# A nanobody against a HEPN domain protein

The target was a HEPN domain-containing protein from Methanobacteriaceae. All structures and changes in binding described here were computed, and none was checked by experiment.

Target sequence: MSEIDEYMDKANDKLISAKALYDIGQFATSVSACYYCMFNTAKALLIIKGFKPKTHKGVISLFGQEYVLNDSFDRRISKYLSSTQSLRESADYEAVDNINENIAYDSIVNAELFMKEAKKFL

Starting nanobody, numbered sequentially rather than by an antibody scheme: QVQLVESGGGLVQAGGSLRLSCAASGSFSIFGEMGWYRQAPGKQRELVAAIWNRGNTYYADSVKGRFTLSRDNAKNTVYLQMNSLKPEDTAVYYCNVDNGRDYWGQGTQVTVSS

The two are predicted to dock like this:
């Protein structure tokens, strides 16, 4: 199994987790899982181009450079990675009651859209 | 489980329009998507369009601006309006429901002649 396949499997596992967490009302944790779904997807795409960044900031920056500035990955969908990171950071360092059901629902759909767009390159 | 009833395929001249429909019955995830895939001879099955319960959509680049996917939640039915059809749109079109596992229709042939 390739390293690309391993990251895509992790992304799928995180999406499954996000939906399960949503179903039991754990909305902040669901959003965090959505972020890691997109993060692992972005890592898989970066490996295709020979990059292996190790930090959240590095993944987001390189993904923007390699897939977004050249208009290959949809710009609106690409923003879900960074916007969901911001939600995750807020949930990790602030009161989690700022993350409601609608935010978690939208994050799950955004993660699915991100994965579908990513499959163009796999 | 999930049952899918497709309709609307056929033969049409380039520039023409077709409307596919797919009625789904059974158990659905609220995050489960409905949509359409297509497969041309000798090619891999590809996503055409997907729609979620709250109306978010995704379109393949090759069909953006020409195809519109809509959903009637009361009937659990999706409609793919295909305008400005091109010969490269010729394929078997499959309705898809993702409810933790993929459910597929039998497929409907769309043929676009020049």
């Amino acid at each position: 199994m390739s390293e690309i396949d391993e990251y895509m499997d992790k992304a799928n596992d995180k999406l499954i987790s996000a939906k399960a967490l949503y179903d039991i009302g754990q909305f902040a944790t669901s959003v965090s899982a959505c972020y890691y779904c997109m993060f692992n997807t972005a890592k898989a795409l970066l490996i295709i181009k020979g990059f292996k960044p190790k930090t959240h900031k590095g993944v987001i920056s390189l993904f923007g450079q390699e897939y977004v500035l050249n208009d290959s990955f949809d710009r609106r969908i690409s923003k879900y990675l960074s916007s969901t990171q911001s939600l995750r950071e807020s949930a990790d360092y602030e009161a989690v009651d700022n993350i409601n059901e609608n935010i978690a629902y939208d994050s799950i759909v955004n993660a699915e859209l991100f994965m579908k767009e990513a499959k163009k390159f796999l | 489980q999930v049952q899918l009833v497709e309709s609307g395929g056929g033969l049409v001249q380039a520039g023409g329009s077709l409307r596919l429909s797919c009625a789904a019955s059974g158990s659905f995830s609220i995050f489960g998507e409905m949509g359409w895939y297509r497969q041309a001879p000798g090619k891999q099955r590809e996503l055409v369009a997907a729609i979620w319960n709250r109306g978010n959509t995704y379109y393949a680049d090759s069909v953006k601006g020409r195809f519109t996917l809509s959903r009637d939640n009361a009937k659990n039915t999706v409609y793919l309006q295909m305008n400005s059809l091109k010969p490269e749109d010729t394929a078997v079109y499959y309705c898809n429901v993702d409810n933790g596992r993929d459910y597929w229709g039998q497929g409907t042939q769309v043929t676009v002649s020049s």

The nanobody sat on a helical surface. In CDR1, Ile30 and Phe31 lay against target Tyr22, with Phe31 also reaching Lys19, Tyr105 and Ile108. In CDR2, Trp52 covered target Val109, Glu112, Leu113 and Lys116, flanked by binder Arg54, Asn56 and Tyr58. All edits below were made in the nanobody, each time on the best design so far, called the baseline.

## 1. Positions 33, 50, 54 and 56

Glu33 to Arg, Ala50 to Pro, Arg54 to Lys and Asn56 to Lys were predicted to weaken binding greatly. No reliable pose emerged. Glu33 had formed a salt bridge with target Lys116, which arginine would probably repel, and proline may have strained the strand leading into CDR2.

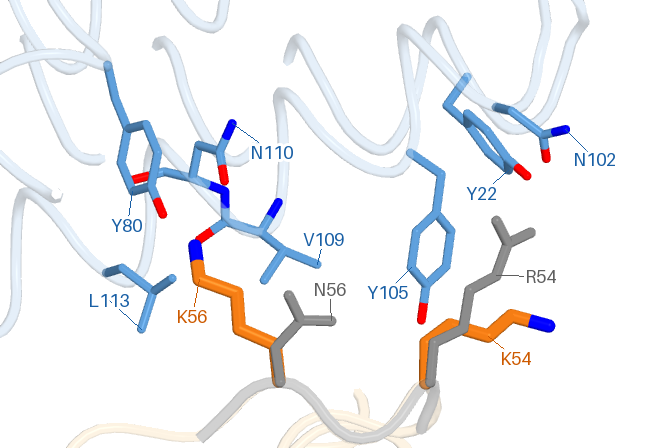
Arg54 to Lys and Asn56 to Lys near target Tyr105 and Val109, with old side chains gray, new ones orange and target residues blue. Only one of the repeated predictions is pictured each time, with dashes for its possible hydrogen bonds; the description keeps to bonds found in a majority of the models.

## 2. Positions 31 and 33

With Phe31 to Leu and Glu33 to Gln, computed binding went down sharply. The mutant could not be placed with confidence. Leucine offers less surface than a ring to target Tyr22 and Tyr105, and neutral glutamine cannot form the salt bridge to Lys116.

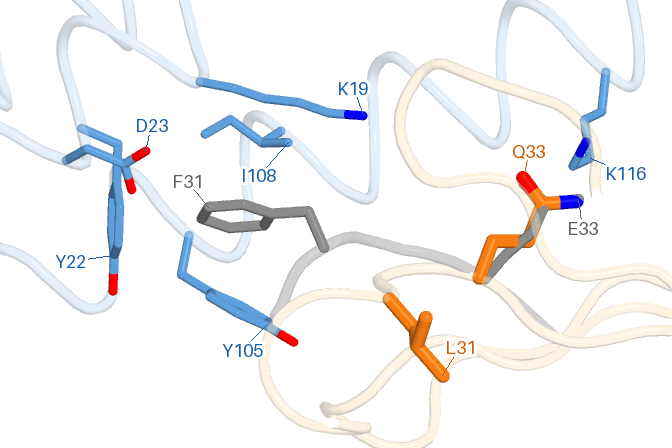
Phe31 to Leu and Glu33 to Gln beside target Tyr22, Tyr105 and Lys116.

## 3. Positions 31 and 58

Phe31 to Tyr and Tyr58 to Asp were strongly disfavored by the calculation. The pose became uncertain. Tyr58 had covered target Ile77 and Leu113 and hydrogen-bonded to Glu117, so aspartate would put a small acid beside hydrophobic and acidic neighbors. The added hydroxyl at 31 could not be judged separately.

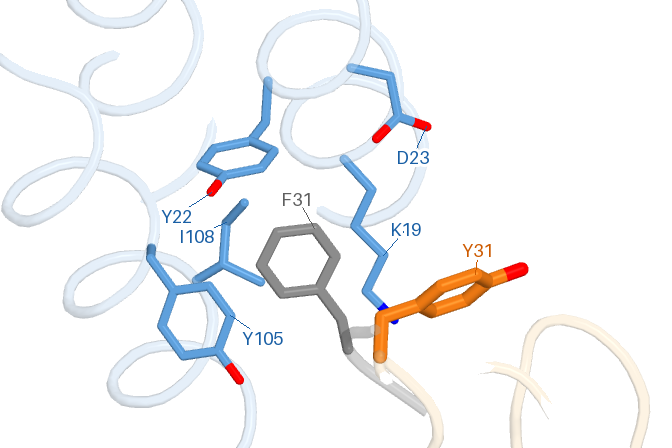
Phe31 to Tyr among target Lys19, Tyr22, Tyr105 and Ile108.

## 4. Positions 33 and 58

The mutant with Glu33 to Pro and Tyr58 to Ser was predicted to bind far more weakly. It found no convincing placement. Serine is probably too small to cover target Ile77 and Leu113, while proline removes the charge facing Lys116 and restricts the backbone.

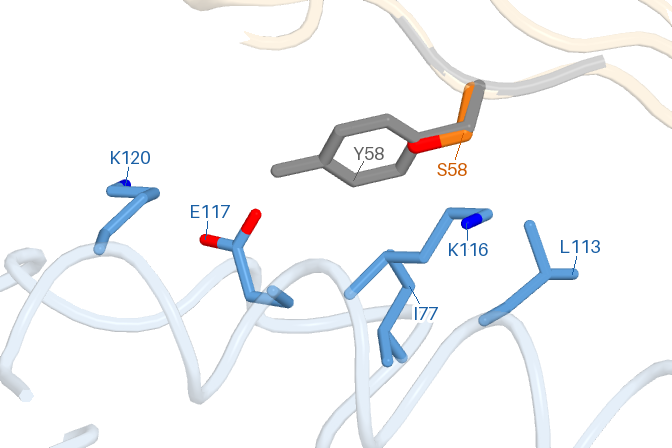
Tyr58 to Ser near target Ile77, Leu113 and Glu117.

## 5. Positions 54 and 56

Arg54 to Lys with Asn56 to Asp underperformed badly in silico. No dependable complex was modelled. Arg54 had hydrogen-bonded to target Asn102, and Asn56 had rested on Val109. Lysine preserves the charge at 54, whereas aspartate may have been unwelcome so near target Val109 and Asp106.

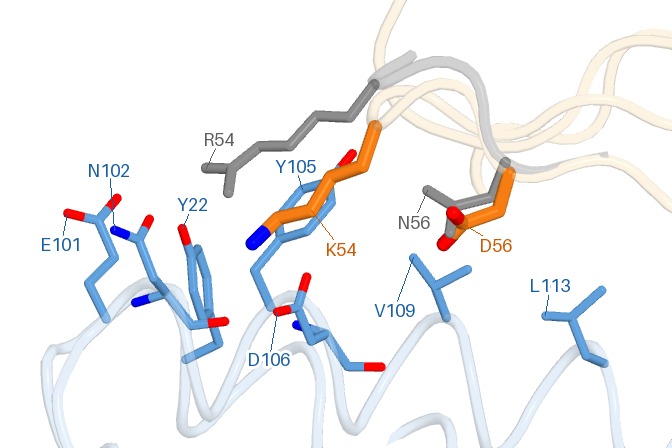
Arg54 to Lys and Asn56 to Asp near target Asn102, Asp106 and Val109.

## 6. Positions 30, 31, 54 and 58

Ile30 to Leu, Phe31 to Leu, Arg54 to His and Tyr58 to Arg sent computed binding steeply down. The binding mode was unresolved. Aromatic rings had been removed at both ends of the interface, over target Tyr22 and Leu113, plausibly costing too much packing.

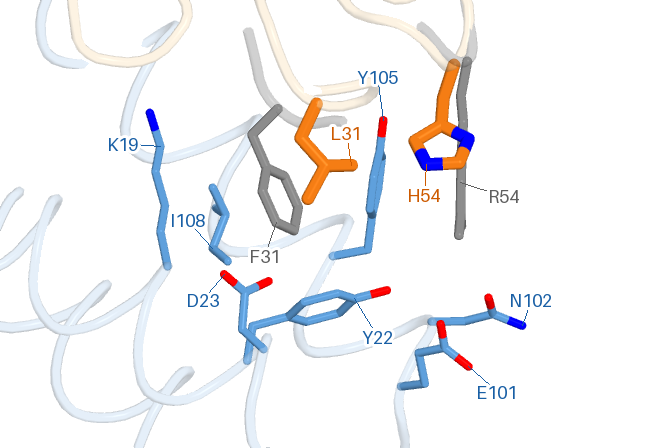
Phe31 to Leu and Arg54 to His around target Tyr22 and Tyr105.

## 7. Positions 33 and 58

Glu33 to Met and Tyr58 to Trp were predicted to strengthen binding, and this mutant became the baseline. Methionine gave up the salt bridge with target Lys116 but packed against that residue, and removed an acid from beside Glu112. Tryptophan kept contact with target Ile77 and Leu113, exchanging Lys116 and Glu117 for Arg76.

Elsewhere, binder Arg54 gained a salt bridge to target Glu101 and a hydrogen bond to Tyr22, while binder Asp61 no longer sat close to target Glu117. Less repulsion and a broader ring may both have helped, but neither edit was tested alone.

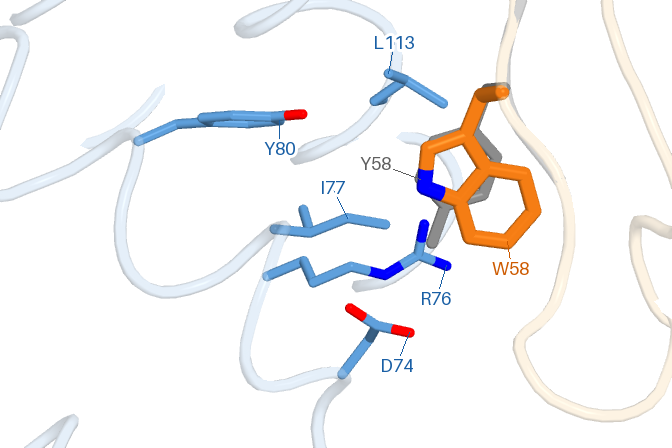
Tyr58 to Trp beside target Arg76, Ile77 and Leu113.

## 8. Positions 30, 33, 52 and 102

Ile30 to Val, Met33 to Gln, Trp52 to Arg and Asp102 to Trp were heavily disfavored by the calculation. No trustworthy pose remained. Trp52 had covered target Val109 and Leu113 while hydrogen-bonding to Glu112. Arginine might satisfy the acid, but would probably cover the hydrophobic patch poorly.

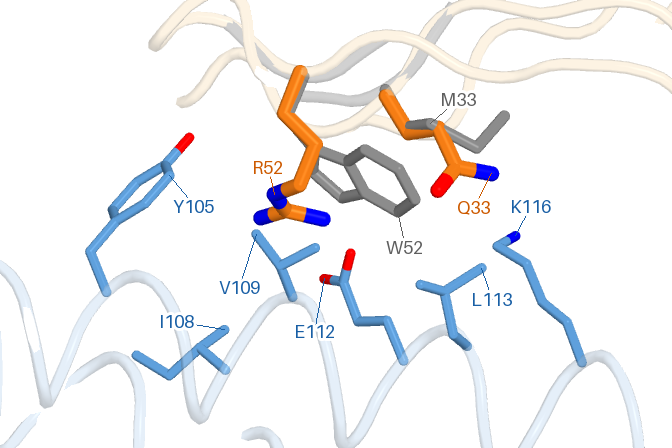
Trp52 to Arg and Met33 to Gln near target Val109, Glu112 and Lys116.

## 9. Positions 54 and 98

Arg54 to His and Asp98 to Arg were predicted to weaken binding severely. The mutant's position was left in doubt. Both original residues had formed salt bridges: Arg54 with target Glu101, and Asp98, in CDR3, with target Lys116. Histidine is shorter and mostly neutral, and arginine at 98 would face a like charge.

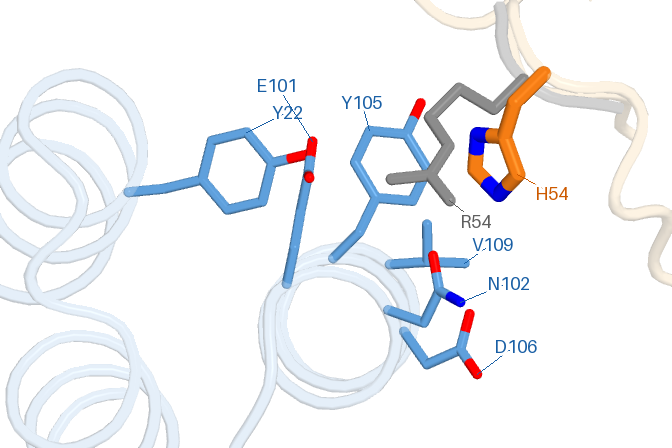
Arg54 to His near target Tyr22, Glu101 and Tyr105.

## 10. Positions 28, 33, 53 and 58

The mutant carrying Phe28 to Leu, Met33 to Pro, Asn53 to Gly and Trp58 to Tyr underperformed by a wide margin in silico. It had no well-defined pose. Binder residues 28 and 53 had contributed little contact. Proline and glycine may have disturbed the loops, while tyrosine offered a smaller ring to target Arg76 and Ile77.

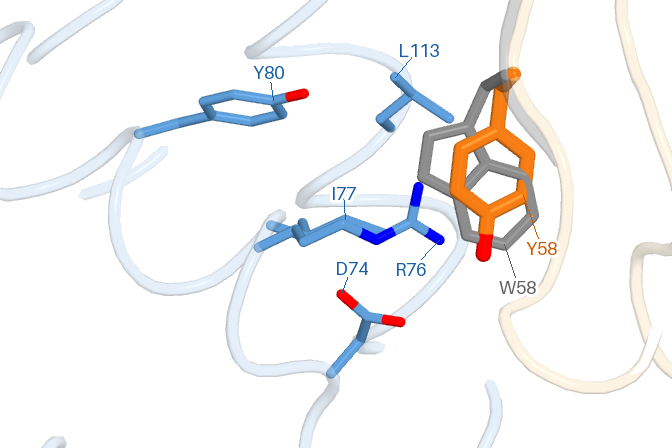
Trp58 to Tyr beside target Arg76, Ile77 and Leu113.

## 11. Positions 31 and 53

After Phe31 to Glu and Asn53 to Lys, computed binding fell a long way. Glutamate held none of the ring's contacts with target Lys19, Tyr22, Tyr105 and Ile108. Neighboring binder Ile30 also lost its hold on Tyr22 and Tyr105. Lys53 only grazed the target, as asparagine had, which suggested that the damage lay mainly in CDR1.

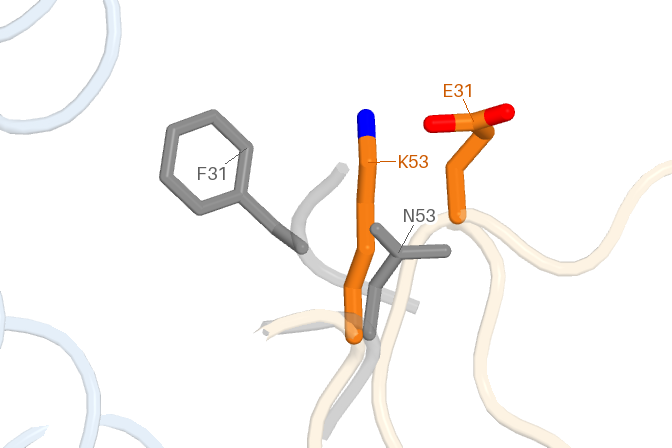
Phe31 to Glu and Asn53 to Lys, with no target residue near enough to draw.

## 12. Positions 32, 53, 54 and 101

With Gly32 to Ala, Asn53 to Val, Arg54 to Lys and Arg101 to Lys, the nanobody was predicted to bind more tightly, and all these edits entered the baseline. Lys54 kept arginine's interactions with target Tyr22, Glu101 and Tyr105, lost the hydrogen bond to Asn102, and added one from its backbone to Tyr105. Binder Trp52 now also packed against Tyr105.

The other edited residues made little or no contact, although alanine and valine may have steadied the loops. No single edit could be credited, but Lys54, present in mutants 1 and 5, was evidently acceptable in this setting.

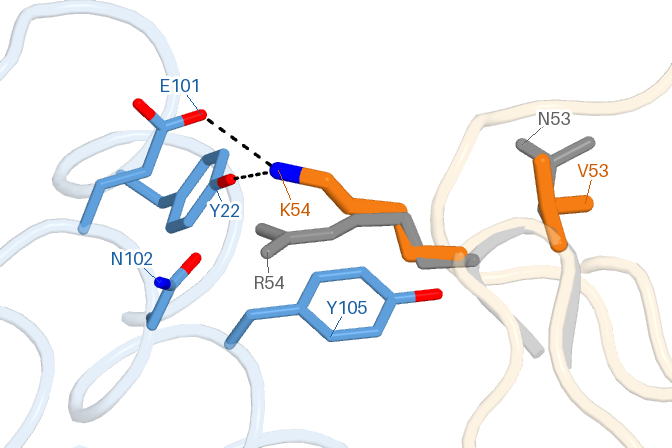
Arg54 to Lys and Asn53 to Val near target Tyr22, Glu101 and Tyr105.

## 13. Positions 98 and 102

Asp98 to Glu and Asp102 to Leu were predicted to weaken binding markedly. Both CDR3 aspartates had formed salt bridges with target Lys116. Glu98 kept its bridge but lost its packing, and Leu102 made no lasting contact. Binder Met33 also slipped off Lys116, and Trp58 off target Ile77, suggesting a wider loosening.

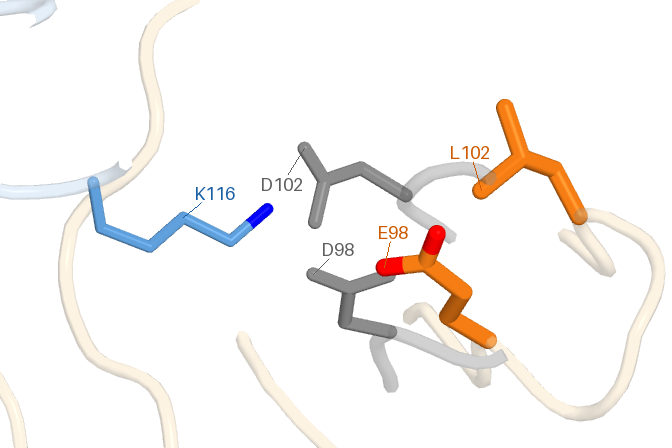
Asp98 to Glu and Asp102 to Leu beside target Lys116.

## 14. Positions 30, 52, 53 and 54

Ile30 to Phe, Trp52 to Ile, Val53 to Ile and Lys54 to Arg drove computed binding far down. No credible arrangement was found. Isoleucine at 52 was a likely contributor, since it can neither donate the side-chain hydrogen bond to target Glu112 nor easily span Tyr105, Val109 and Leu113.

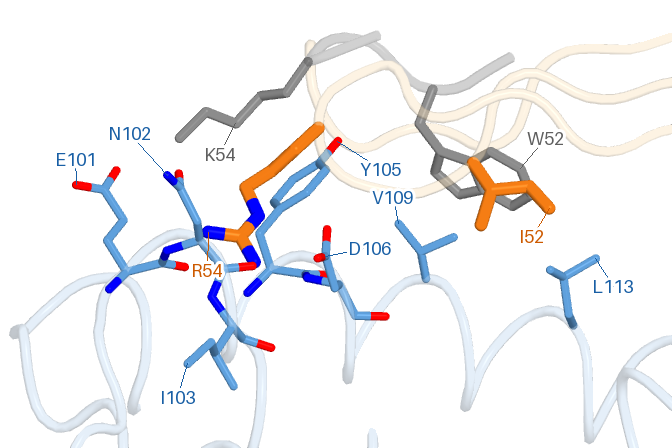
Trp52 to Ile and Lys54 to Arg near target Glu101, Tyr105 and Val109.

## 15. Positions 30 and 98

Ile30 to Val and Asp98 to Ser left computed binding essentially unchanged, and the baseline was kept. Valine lost the packing on target Tyr22 but retained the backbone hydrogen bond to Tyr105. Serine replaced the salt bridge to target Lys116 with a hydrogen bond, so a small polar group apparently sufficed here.

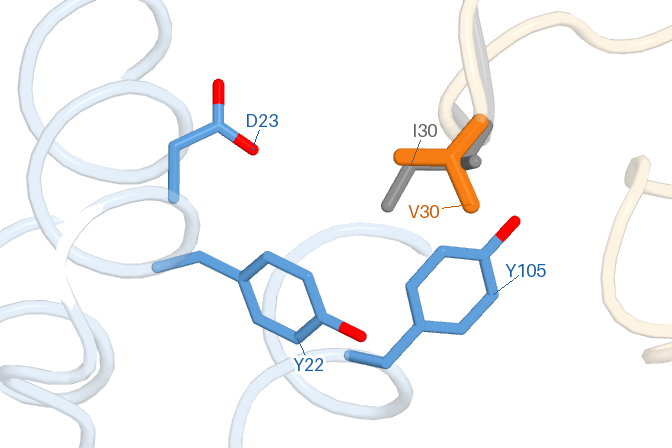
Ile30 to Val beside target Tyr22 and Tyr105.

## 16. Positions 30 and 98

Ile30 to Gly with Asp98 to Gln was predicted to bind much more weakly. The pose could not be established. Glycine may have loosened the backbone that bonded to target Tyr105, and glutamine may have been too long to sit well against Lys116.

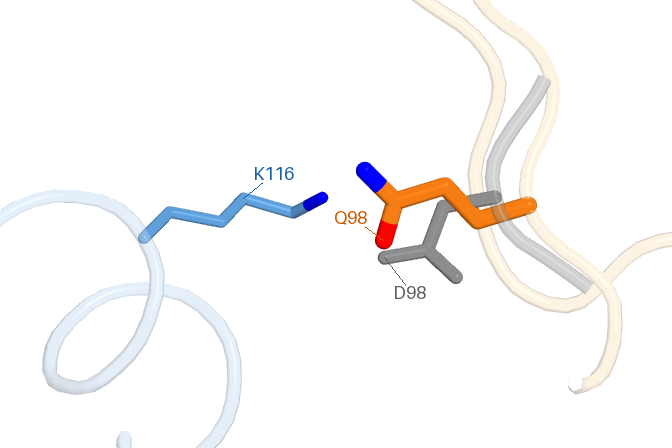
Asp98 to Gln beside target Lys116.

## 17. Positions 31, 53, 54 and 59

Phe31 to Gly, Val53 to Tyr, Lys54 to Arg and Tyr59 to Pro were strongly disfavored by the calculation. The model was too uncertain to assign contacts. Glycine removed the ring packed against target Tyr22 and Tyr105, and proline may have disrupted the backbone hydrogen bond from binder residue 59 to target Arg76.

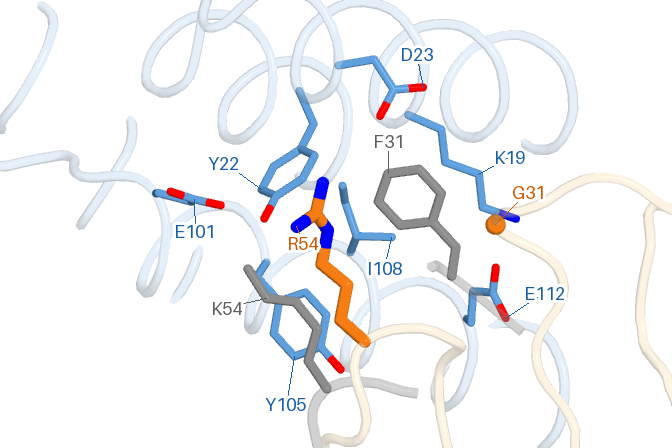
Lys54 to Arg and Phe31 to Gly near target Tyr22, Glu101 and Tyr105.

## The best design and what the target favors

Mutant 12 was the best design overall, with a confidently modelled interface, and was predicted to bind far more tightly than the start. It carried Ala32, Met33, Val53, Lys54, Trp58 and Lys101.

Final sequence: QVQLVESGGGLVQAGGSLRLSCAASGSFSIFAMMGWYRQAPGKQRELVAAIWVKGNTWYADSVKGRFTLSRDNAKNTVYLQMNSLKPEDTAVYYCNVDNGKDYWGQGTQVTVSS

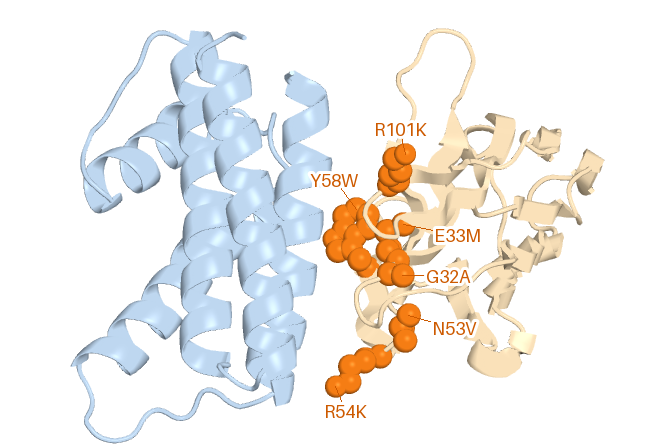
The final complex, with the target pale blue, the binder pale orange and the side chains changed from the start as orange spheres.

Because edits always came in groups, preferences at single positions remain inferences. The predictions favored broad aromatic side chains on the binder: Phe31 against target Tyr22, Tyr105 and Ile108; Trp52 across Val109 and Leu113, bonded to Glu112; and Trp58 over Arg76, Ile77 and Leu113. Binder position 54 suited a long, positive side chain reaching target Glu101, and position 30 accepted isoleucine or valine. Around target Lys116, the calculations favored binder Met33, an acid at 102 and a short polar residue at 98.

The predictions argued against shrinking or charging the aromatic anchors, placing charge at binder position 56, setting positive residues opposite target Lys116, and introducing proline or glycine in or beside the contact loops.